Mutational analysis of a minibinder against a DUF4369 domain-containing protein

The starting design was a 94-residue helical minibinder, modelled with its second and third helices against the strands and loops of a DUF4369 domain-containing protein from a termite gut metagenome. All structures and binding outcomes described here were predicted computationally, and none was measured.

Target sequence: MNFRYILLSMFILLFVSCYKDATISVTNNIGNVSIGSISYGNIYIGYKSLLPGETASEIISDGRDGVKFPMSAQLQFYMISGKNKVFLKSKEIYTLNADQHLKIVIDNNTEVVNPMKTTTEMDLKIMDDDK

Starting binder sequence: EKELIEEIIEDFKEVQELAQKIGQKALGPFMKGLENRFLEVVKKYDDDDDDDDDDDDDDDDDDIDEDDFMEYLEDLREFLKYQIKYLKEAEKEQ

Modelled complex:
């Protein structure tokens, strides 16, 4: 009797597929802004804006989240100070492997880009009337 | 007020120069995004000005009143002054 349950238990474990997952942690280390709506690929990381020093983490699973490891994506987020909010992307593309604990720190040295087209940057320089 | 707008333009230039000088790479694009929005808000407010415009569509949207515009400008100036002070303190530590 006990051996039958042991064998059945081992058989059931064989049907429990090993999910591949990974963890992403993002820390805001910029002292004068919040960082919100953080995403990696199509996966949101946390649910609140991060004050300086705060960290958000998310577990990403290939079965639940429809991803394949390894995956690569830029980090996307809003940088926020008071009423001022700007959407940014990391310049770096982060690769996330199965079983990885990827820890990303956004600080003053993190290279980011503004993906929104900005025609006024050039217009502003032209409008500076010093010929 | 026109003087306030000009001060904000100069403060944006100063904050971006300071950020570049001390290598703060994340703040540059942030400040540029804010500057672009500021210029768009100023342009939209000025386009609602009393310029003679008999030929335009019904796009005179009038959504920003003067009190809200001035509050936005005052808040932005205070924010920029704080950032300039912050960056100057950071520069001294180099």
């Amino acid at each position: 009797m006990n051996f039958r349950y042991i064998l059945l238990s081992m058989f059931i474990l064989l049907f429990v597929s090993c999910y591949k997952d990974a963890t992403i942690s993002v820390t805001n280390n910029i002292g004068n802004v919040s960082i919100g709506s953080i995403s990696y690929g199509n996966i949101y990381i946390g649910y609140k804006s991060l004050l300086p020093g705060e960290t958000a983490s998310e577990i990403i699973s290939d079965g639940r989240d429809g991803v394949k490891f390894p995956m690569s994506a830029q980090l996307q987020f809003y940088m926020i100070s008071g009423k001022n909010k700007v959407f940014l992307k990391s310049k770096e593309i982060y690769t996330l492997n199965a079983d990885q604990h990827l820890k990303i720190v956004i600080d003053n040295n993190t290279e980011v880009v503004n993906p929104m087209k900005t025609t006024t940057e050039m217009d502003l320089k032209i409008m500076d009337d010093d010929k | 007020e026109k003087e306030l707008i000009e001060e904000i333009i100069e403060d944006f230039k100063e904050v971006q120069e300071l950020a570049q000088k001390i290598g703060q790479k994340a703040l540059g694009p942030f400040m540029k995004g804010l500057e672009n929005r500021f210029l768009e808000v100023v342009k939209k407010y000025d386009d609602d000005d009393d310029d003679d415009d008999d030929d335009d569509d019904d796009d005179d949207d009038d959504d920003i009143d003067e009190d809200d515009f001035m509050e936005y400008l005052e808040d932005l100036r205070e924010f920029l002054k704080y950032q300039i002070k912050y960056l100057k303190e950071a520069e001294k530590e180099q």

At the start of helix 2, the binder's Lys25 and Ala26 formed backbone hydrogen bonds with the target loop around Asn108. Further along, Phe30 lay against the target's Val33, Met79, Ser81 and Val86, and Leu34 against Asn84 and Val86. From helix 3, Glu71 and Asp75 formed salt bridges with target Lys83. Each variant was built on the current lead, initially this design, and compared with it. Mutations are always in the binder.

The first variant, Q24N, shortened a loop glutamine that rested against target Asn108. It performed on a par with the starting design in silico and was not kept. Asn24 held the same contact, and binder Val42 picked up one with target Met127. The shorter amide was apparently adequate in this setting.

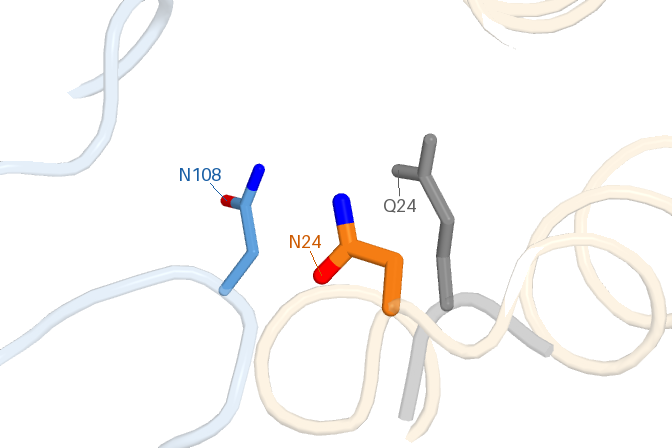
Q24N beside target Asn108, with the old side chain in gray, the new one in orange and target residues in blue. Here and below, any dashes link polar atoms that lie close in one sampled model; the text goes by what most predictions agree on, which may be fewer bonds.

Q83H replaced a helix 3 glutamine that hydrogen-bonded to target Asn32. This variant outperformed the starting design by a wide margin in silico and became the current lead. His83 kept that bond, packed against Asn32 and formed a further hydrogen bond to target Ser81, while binder Phe30 gained contact with target Lys85. The rigid imidazole ring, which can both donate and accept hydrogen bonds, probably bridged the target's loop and strand better than a flexible amide.

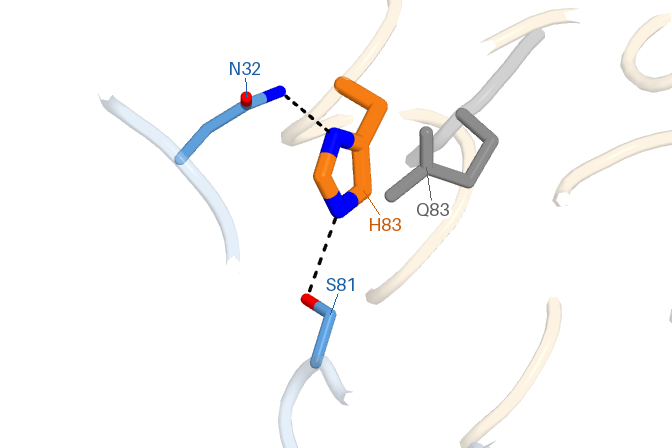
Q83H with target Asn32 and Ser81.

E6R+A26P combined a charge reversal in helix 1, where Glu6 had no stable target contact, with a proline early in helix 2. Ala26 lay in light contact with target residues including Ile30, Met79, Asn108, Thr110 and Val112. In silico, the pair severely underperformed the current lead. No reliable binding pose was obtained, and this variant alone could not show which mutation was responsible.

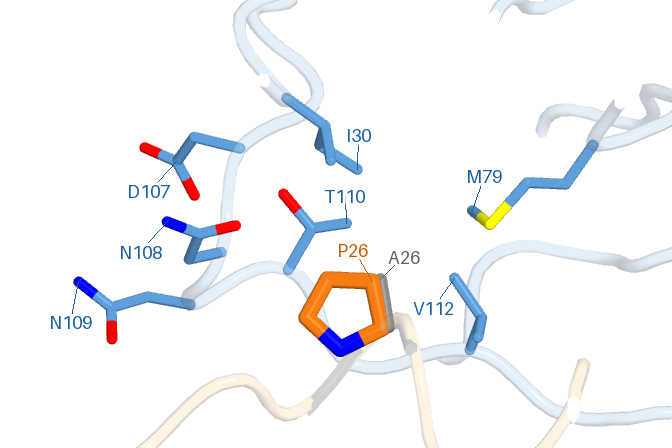
A26P, overlaid on the earlier pose, among target Ile30, Met79, Asn108, Thr110 and Val112.

A26P was then tested alone, changing only the closely surrounded alanine. It too underperformed heavily in silico and gave no reliable pose, so the proline was sufficient for the loss. Proline has no backbone NH and adds a rigid ring, either of which could disrupt a close approach to the target's Asn108 loop.

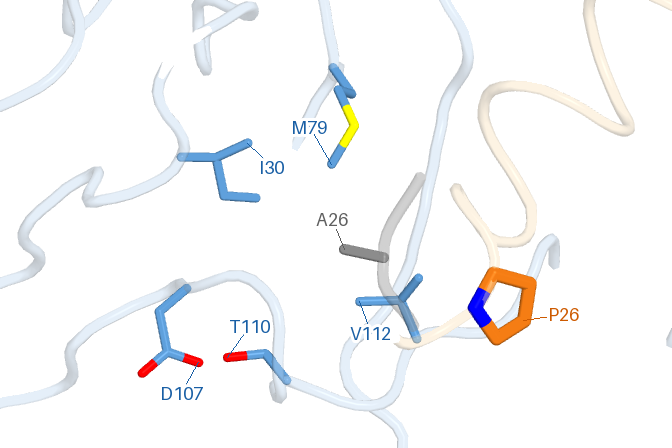
A26P, overlaid on the earlier pose, with target Ile30, Met79, Asp107, Thr110 and Val112.

K32E+R37F altered two basic residues of helix 2. Lys32 grazed target Lys117, and Arg37 hydrogen-bonded to the backbone of target Lys85. The variant underperformed the current lead in silico. Glu32 found no stable partner, Phe37 lay against target Thr119, Met122, Asp123 and Ile126, and binder Phe30 lost its contact with Lys85. The new packing may have been a poor trade for a bond to the target strand, although the two mutations were not separated.

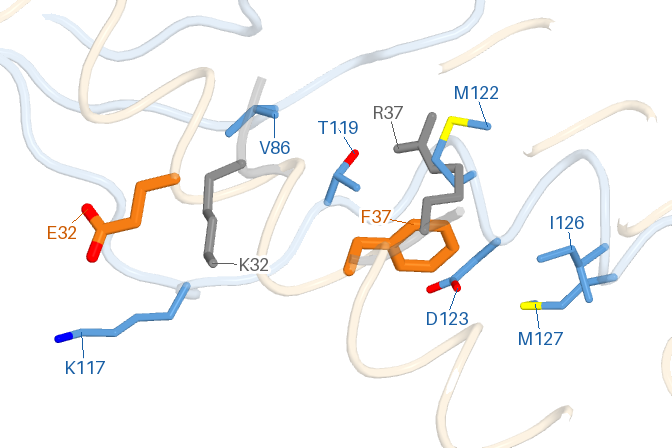
K32E+R37F with target Val86, Lys117, Thr119, Met122, Asp123 and Ile126.

F30Y added a hydroxyl to the helix 2 ring that sat against target Met79, Ser81, Lys85 and Val86. It outperformed the current lead in silico and was carried forward with His83. Tyr30 still packed on Met79, Lys85 and Val86, now touched Asn84, and hydrogen-bonded to the backbone of Ser81 and Asn84. Tyrosine seems suited to this site because its ring covers nonpolar side chains while its hydroxyl satisfies nearby backbone groups.

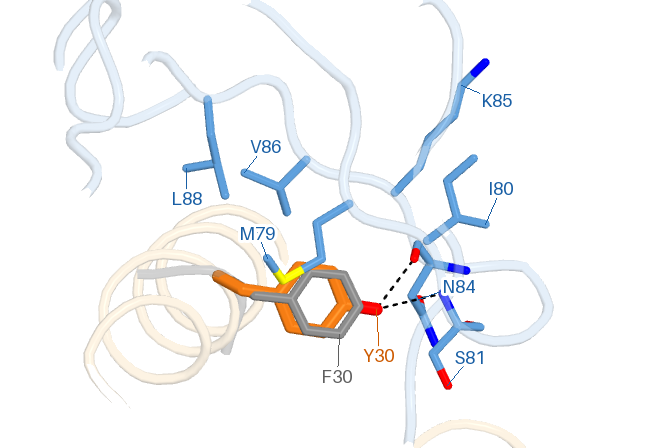
F30Y with target Met79, Ser81, Asn84, Lys85 and Val86.

E40D shortened a helix 2 glutamate that contacted target Thr119 and Thr120 and hydrogen-bonded to the Thr120 backbone. The variant was level with the current lead in silico and was set aside. Asp40 made no stable target contact, suggesting that these peripheral interactions contributed little to predicted binding.

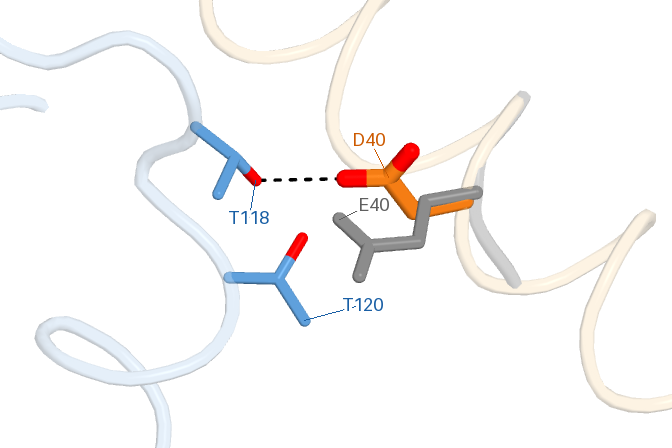
E40D near target Thr118 and Thr120, with the earlier binder overlaid on the new pose.

K25E+F79E introduced two acidic residues. Besides its backbone bond to target Asn108, Lys25 lay against Asn109 and formed a salt bridge with Glu111; Phe79, in helix 3, rested on target Ser81 and Asn84. The result was a large underperformance in silico, with no dependable pose. Glu25 might be repelled by Glu111, and Glu79 would put a charge in place of an aromatic packing surface, but their separate effects were unresolved.

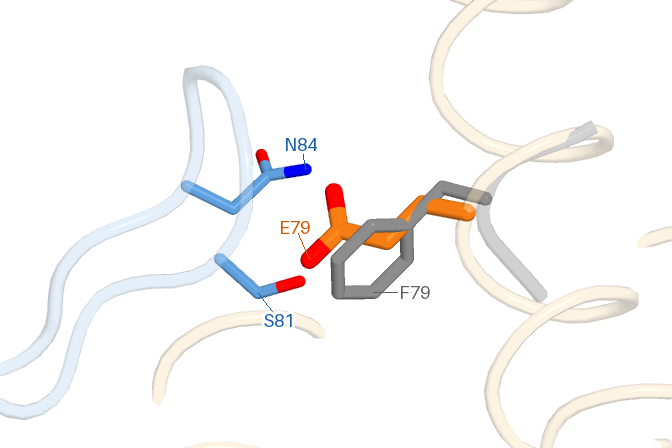
F79E, overlaid on the earlier pose, with target Ser81 and Asn84.

G23H+E40S enlarged a loop glycine that brushed target Asn108 and Asn109, and truncated the glutamate that reached target Thr119 and Thr120. This combination also underperformed greatly in silico and could not be placed confidently on the target. Because Glu40's contacts had been dispensable in E40D, His23 was the likelier cause, perhaps through crowding or the loss of a backbone turn that favors glycine. Neither mutation was tested alone.

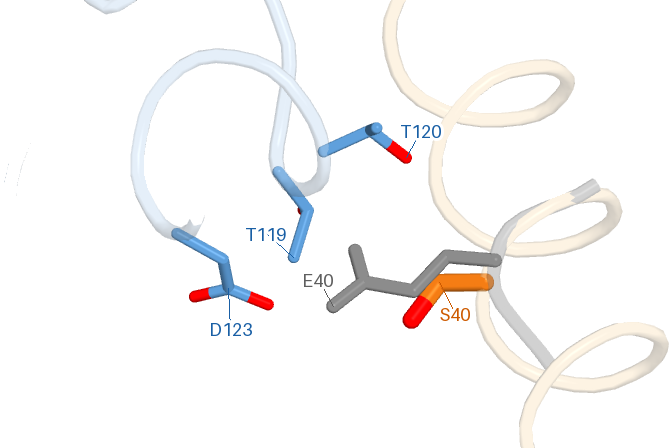
E40S, overlaid on the earlier pose, with target Thr119, Thr120 and Asp123.

E71F placed an aromatic ring in helix 3, where Glu71 no longer held its original salt bridge with target Lys83 or any other steady contact. In silico it matched the current lead, which was retained. Phe71 did not engage the target either, consistent with a position at the edge of the interface.

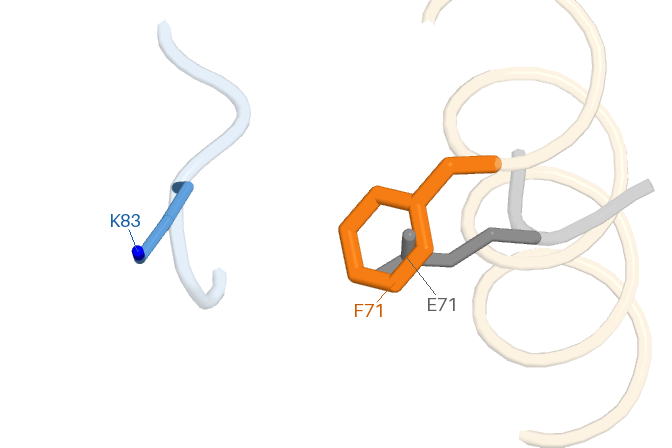
E71F near target Lys83.

A26P was next applied to the Tyr30-containing lead, in which Ala26 packed against target Val112. The variant underperformed by a large margin in silico. The pose shifted, Pro26 had no stable contact, and binder His83 lost both its hydrogen bond and its packing with target Asn32. A poor fit at the start of helix 2 thus appeared to displace helix 3 from its site as well.

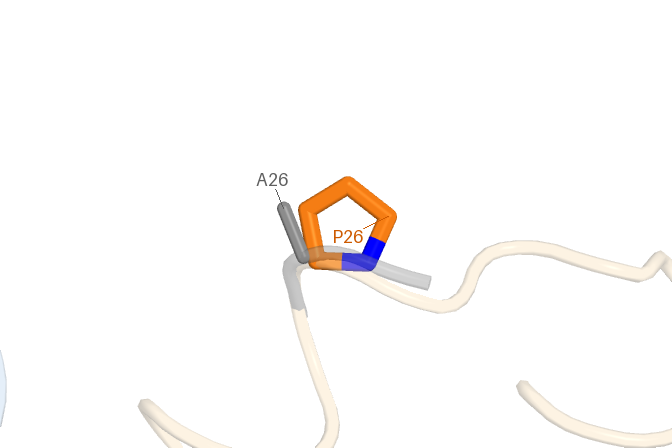
A26P, with the earlier binder overlaid on the new pose and no target residue close enough to draw.

K25V substituted a short, branched side chain for the lysine that bonded through its backbone to target Asn108 and paired with Glu111. It underperformed the current lead in silico. Val25 preserved the backbone bond and the packing on Asn109 and Glu111, but could not form the salt bridge. Binder Ala26 exchanged its contact with target Val112 for a backbone bond to Asn108. The missing positive charge was the simplest explanation, and it agreed with the result for K25E+F79E.

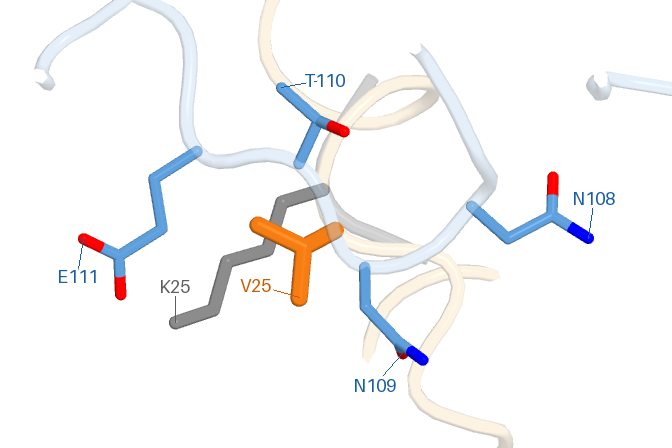
K25V with target Asn108, Asn109, Thr110 and Glu111.

N36D+L76I changed Asn36 in helix 2, which touched target Thr118, and Leu76 in helix 3, which had no stable target contact. Together these mutations outperformed the current lead in silico, and both were carried forward. Asp36 made slight contact with target Lys117 and Ile76 with target Asn84, while binder Ala26 traded its Val112 contact for a backbone bond to Asn108. A favorable charge near Lys117 or a small adjustment in helix packing may have helped, but these faint contacts did not establish a cause, and neither mutation could be credited alone.

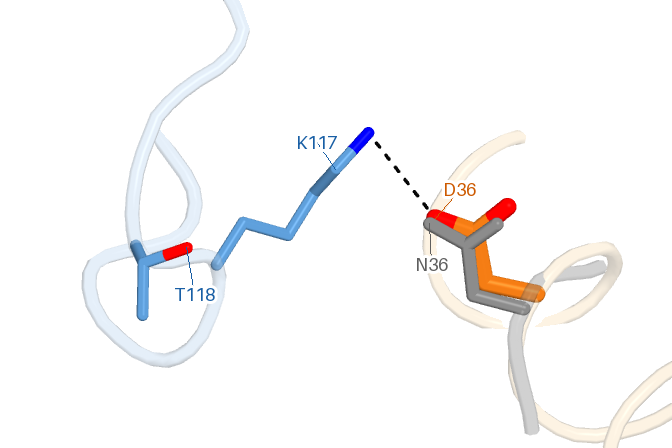
N36D with target Lys117 and Thr118.

E6R was examined by itself, reversing the charge of the helix 1 glutamate that lacked a steady target partner. It neither outperformed nor underperformed in silico and was not adopted. Arg6 also stayed clear of the target, and binder Tyr86 lost its contact with target Gly31 at no evident cost. This supported proline as the source of the loss in E6R+A26P.

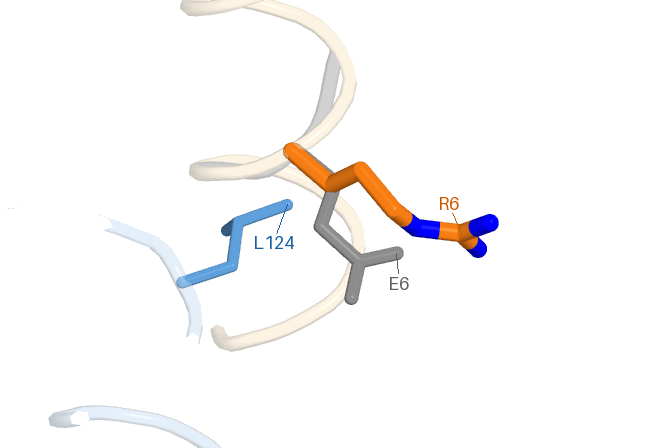
E6R near target Leu124, with the earlier binder overlaid on the new pose.

Y30F removed the hydroxyl from the tyrosine that hydrogen-bonded to the backbone of target Ser81 and Asn84. The reversion underperformed the current lead in silico. Phe30 still packed against target Met79, Ser81, Lys85 and Val86 but made neither bond. Exchanges in both directions therefore pointed to the hydroxyl as the source of tyrosine's predicted advantage.

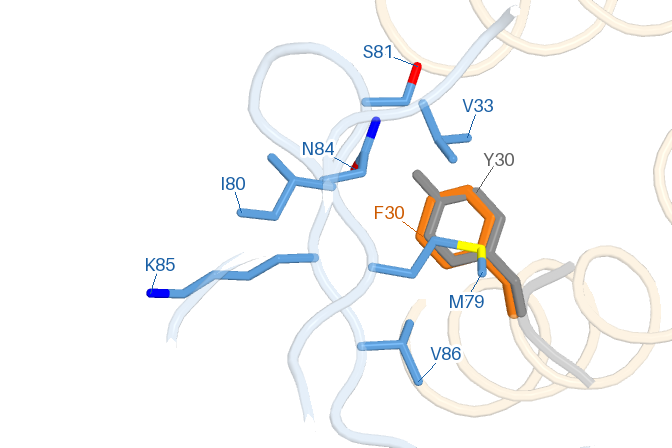
Y30F with target Met79, Ser81, Asn84, Lys85 and Val86.

G33S+Y86S enlarged Gly33 in helix 2, which skimmed target Val86 and Asn114, and reduced Tyr86 in helix 3, which lay on target Gly31 and Asn32. Performance in silico was essentially unchanged, and the current lead stood. Ser33 packed against Val86 and hydrogen-bonded to Asn114, Ser86 hydrogen-bonded to Asn32, and binder Ala26 lost its backbone bond to target Asn108. The gains and losses may have cancelled, or each may have been minor.

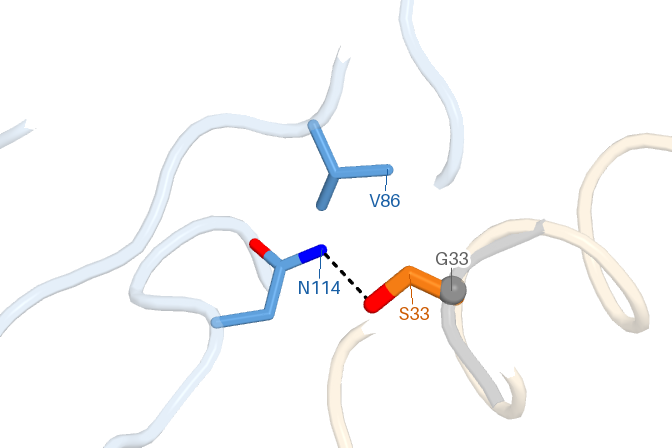
G33S with target Val86 and Asn114, with the earlier binder overlaid on the new pose.

Q24N+Y30F shortened the glutamine resting on target Asn108 and removed the hydroxyl bonded to target Ser81 and Asn84. This variant markedly underperformed in silico, by a large margin. Asn24 gained a hydrogen bond to Asn108, but Phe30 lacked the backbone bonds and the contact with target Lys85, and binder Tyr86 left target Gly31. The drop exceeded that of Y30F alone, hinting that Q24N, though neutral in the starting design, carried a cost in this background.

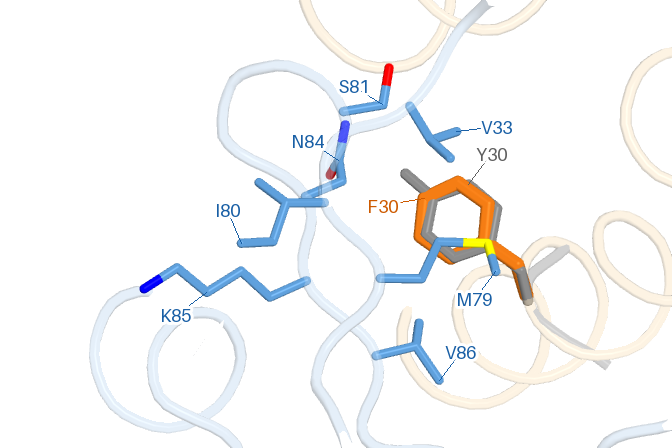
Y30F with target Met79, Ser81, Asn84 and Val86, with the earlier binder overlaid on the new pose.

Q24L put a nonpolar side chain of similar size in place of the glutamine against target Asn108. In silico, it underperformed the current lead substantially, another large drop. Leu24 still touched Asn108, binder Ala26 exchanged its backbone bond to that residue for packing on target Val112, and binder Tyr86 lost contact with target Gly31. Both losses had occurred in neutral variants, so the contacts did not explain the size of the effect. Leucine may simply be a poor neighbor for this polar loop.

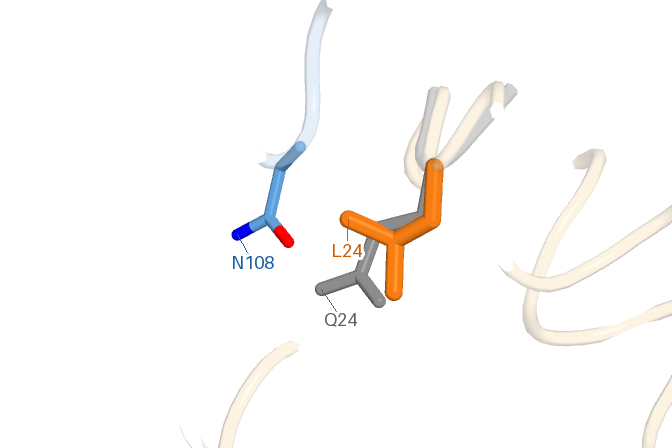
Q24L beside target Asn108, with the earlier binder overlaid on the new pose.

The best design overall carried F30Y+N36D+L76I+Q83H. It far outperformed the starting design in silico, and its interface was predicted with confidence.

Final binder sequence: EKELIEEIIEDFKEVQELAQKIGQKALGPYMKGLEDRFLEVVKKYDDDDDDDDDDDDDDDDDDIDEDDFMEYLEDIREFLKYHIKYLKEAEKEQ

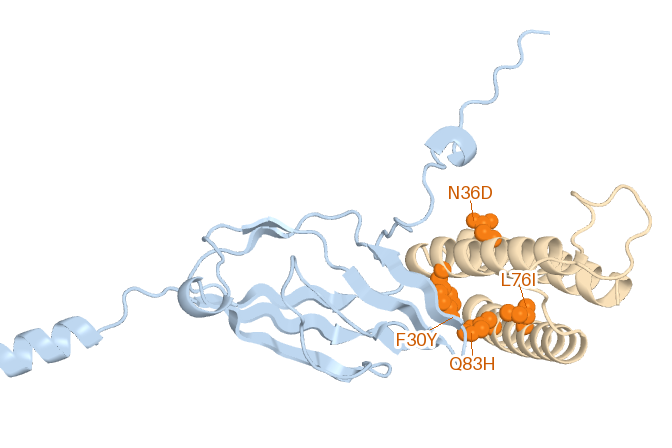
The final complex, with the target in pale blue, the binder in pale orange and the mutated side chains as orange spheres.

The predictions favored a binder that combined close packing with well-placed polar groups. Tyrosine was preferred at binder position 30, covering target Met79, Lys85 and Val86 while bonding to the backbone of Ser81 and Asn84. Histidine was preferred at position 83, linking target Asn32 and Ser81. The target's Asn108 loop was best served by Gln24, a positively charged Lys25 facing Glu111, and a small Ala26 with its backbone free to hydrogen-bond. Asp36 and Ile76 were favored as a pair, and the case for keeping Gly23, Arg37 and Phe79 likewise rested on double mutants.

The predictions argued against proline at binder position 26, leucine at 24, loss of the positive charge at 25 and removal of the hydroxyl at 30. Single mutations at positions 6, 40 and 71 had little effect, suggesting that a design gains most from its fit to the target's Met79 to Val86 strands and the loops around Asn32 and Asn108.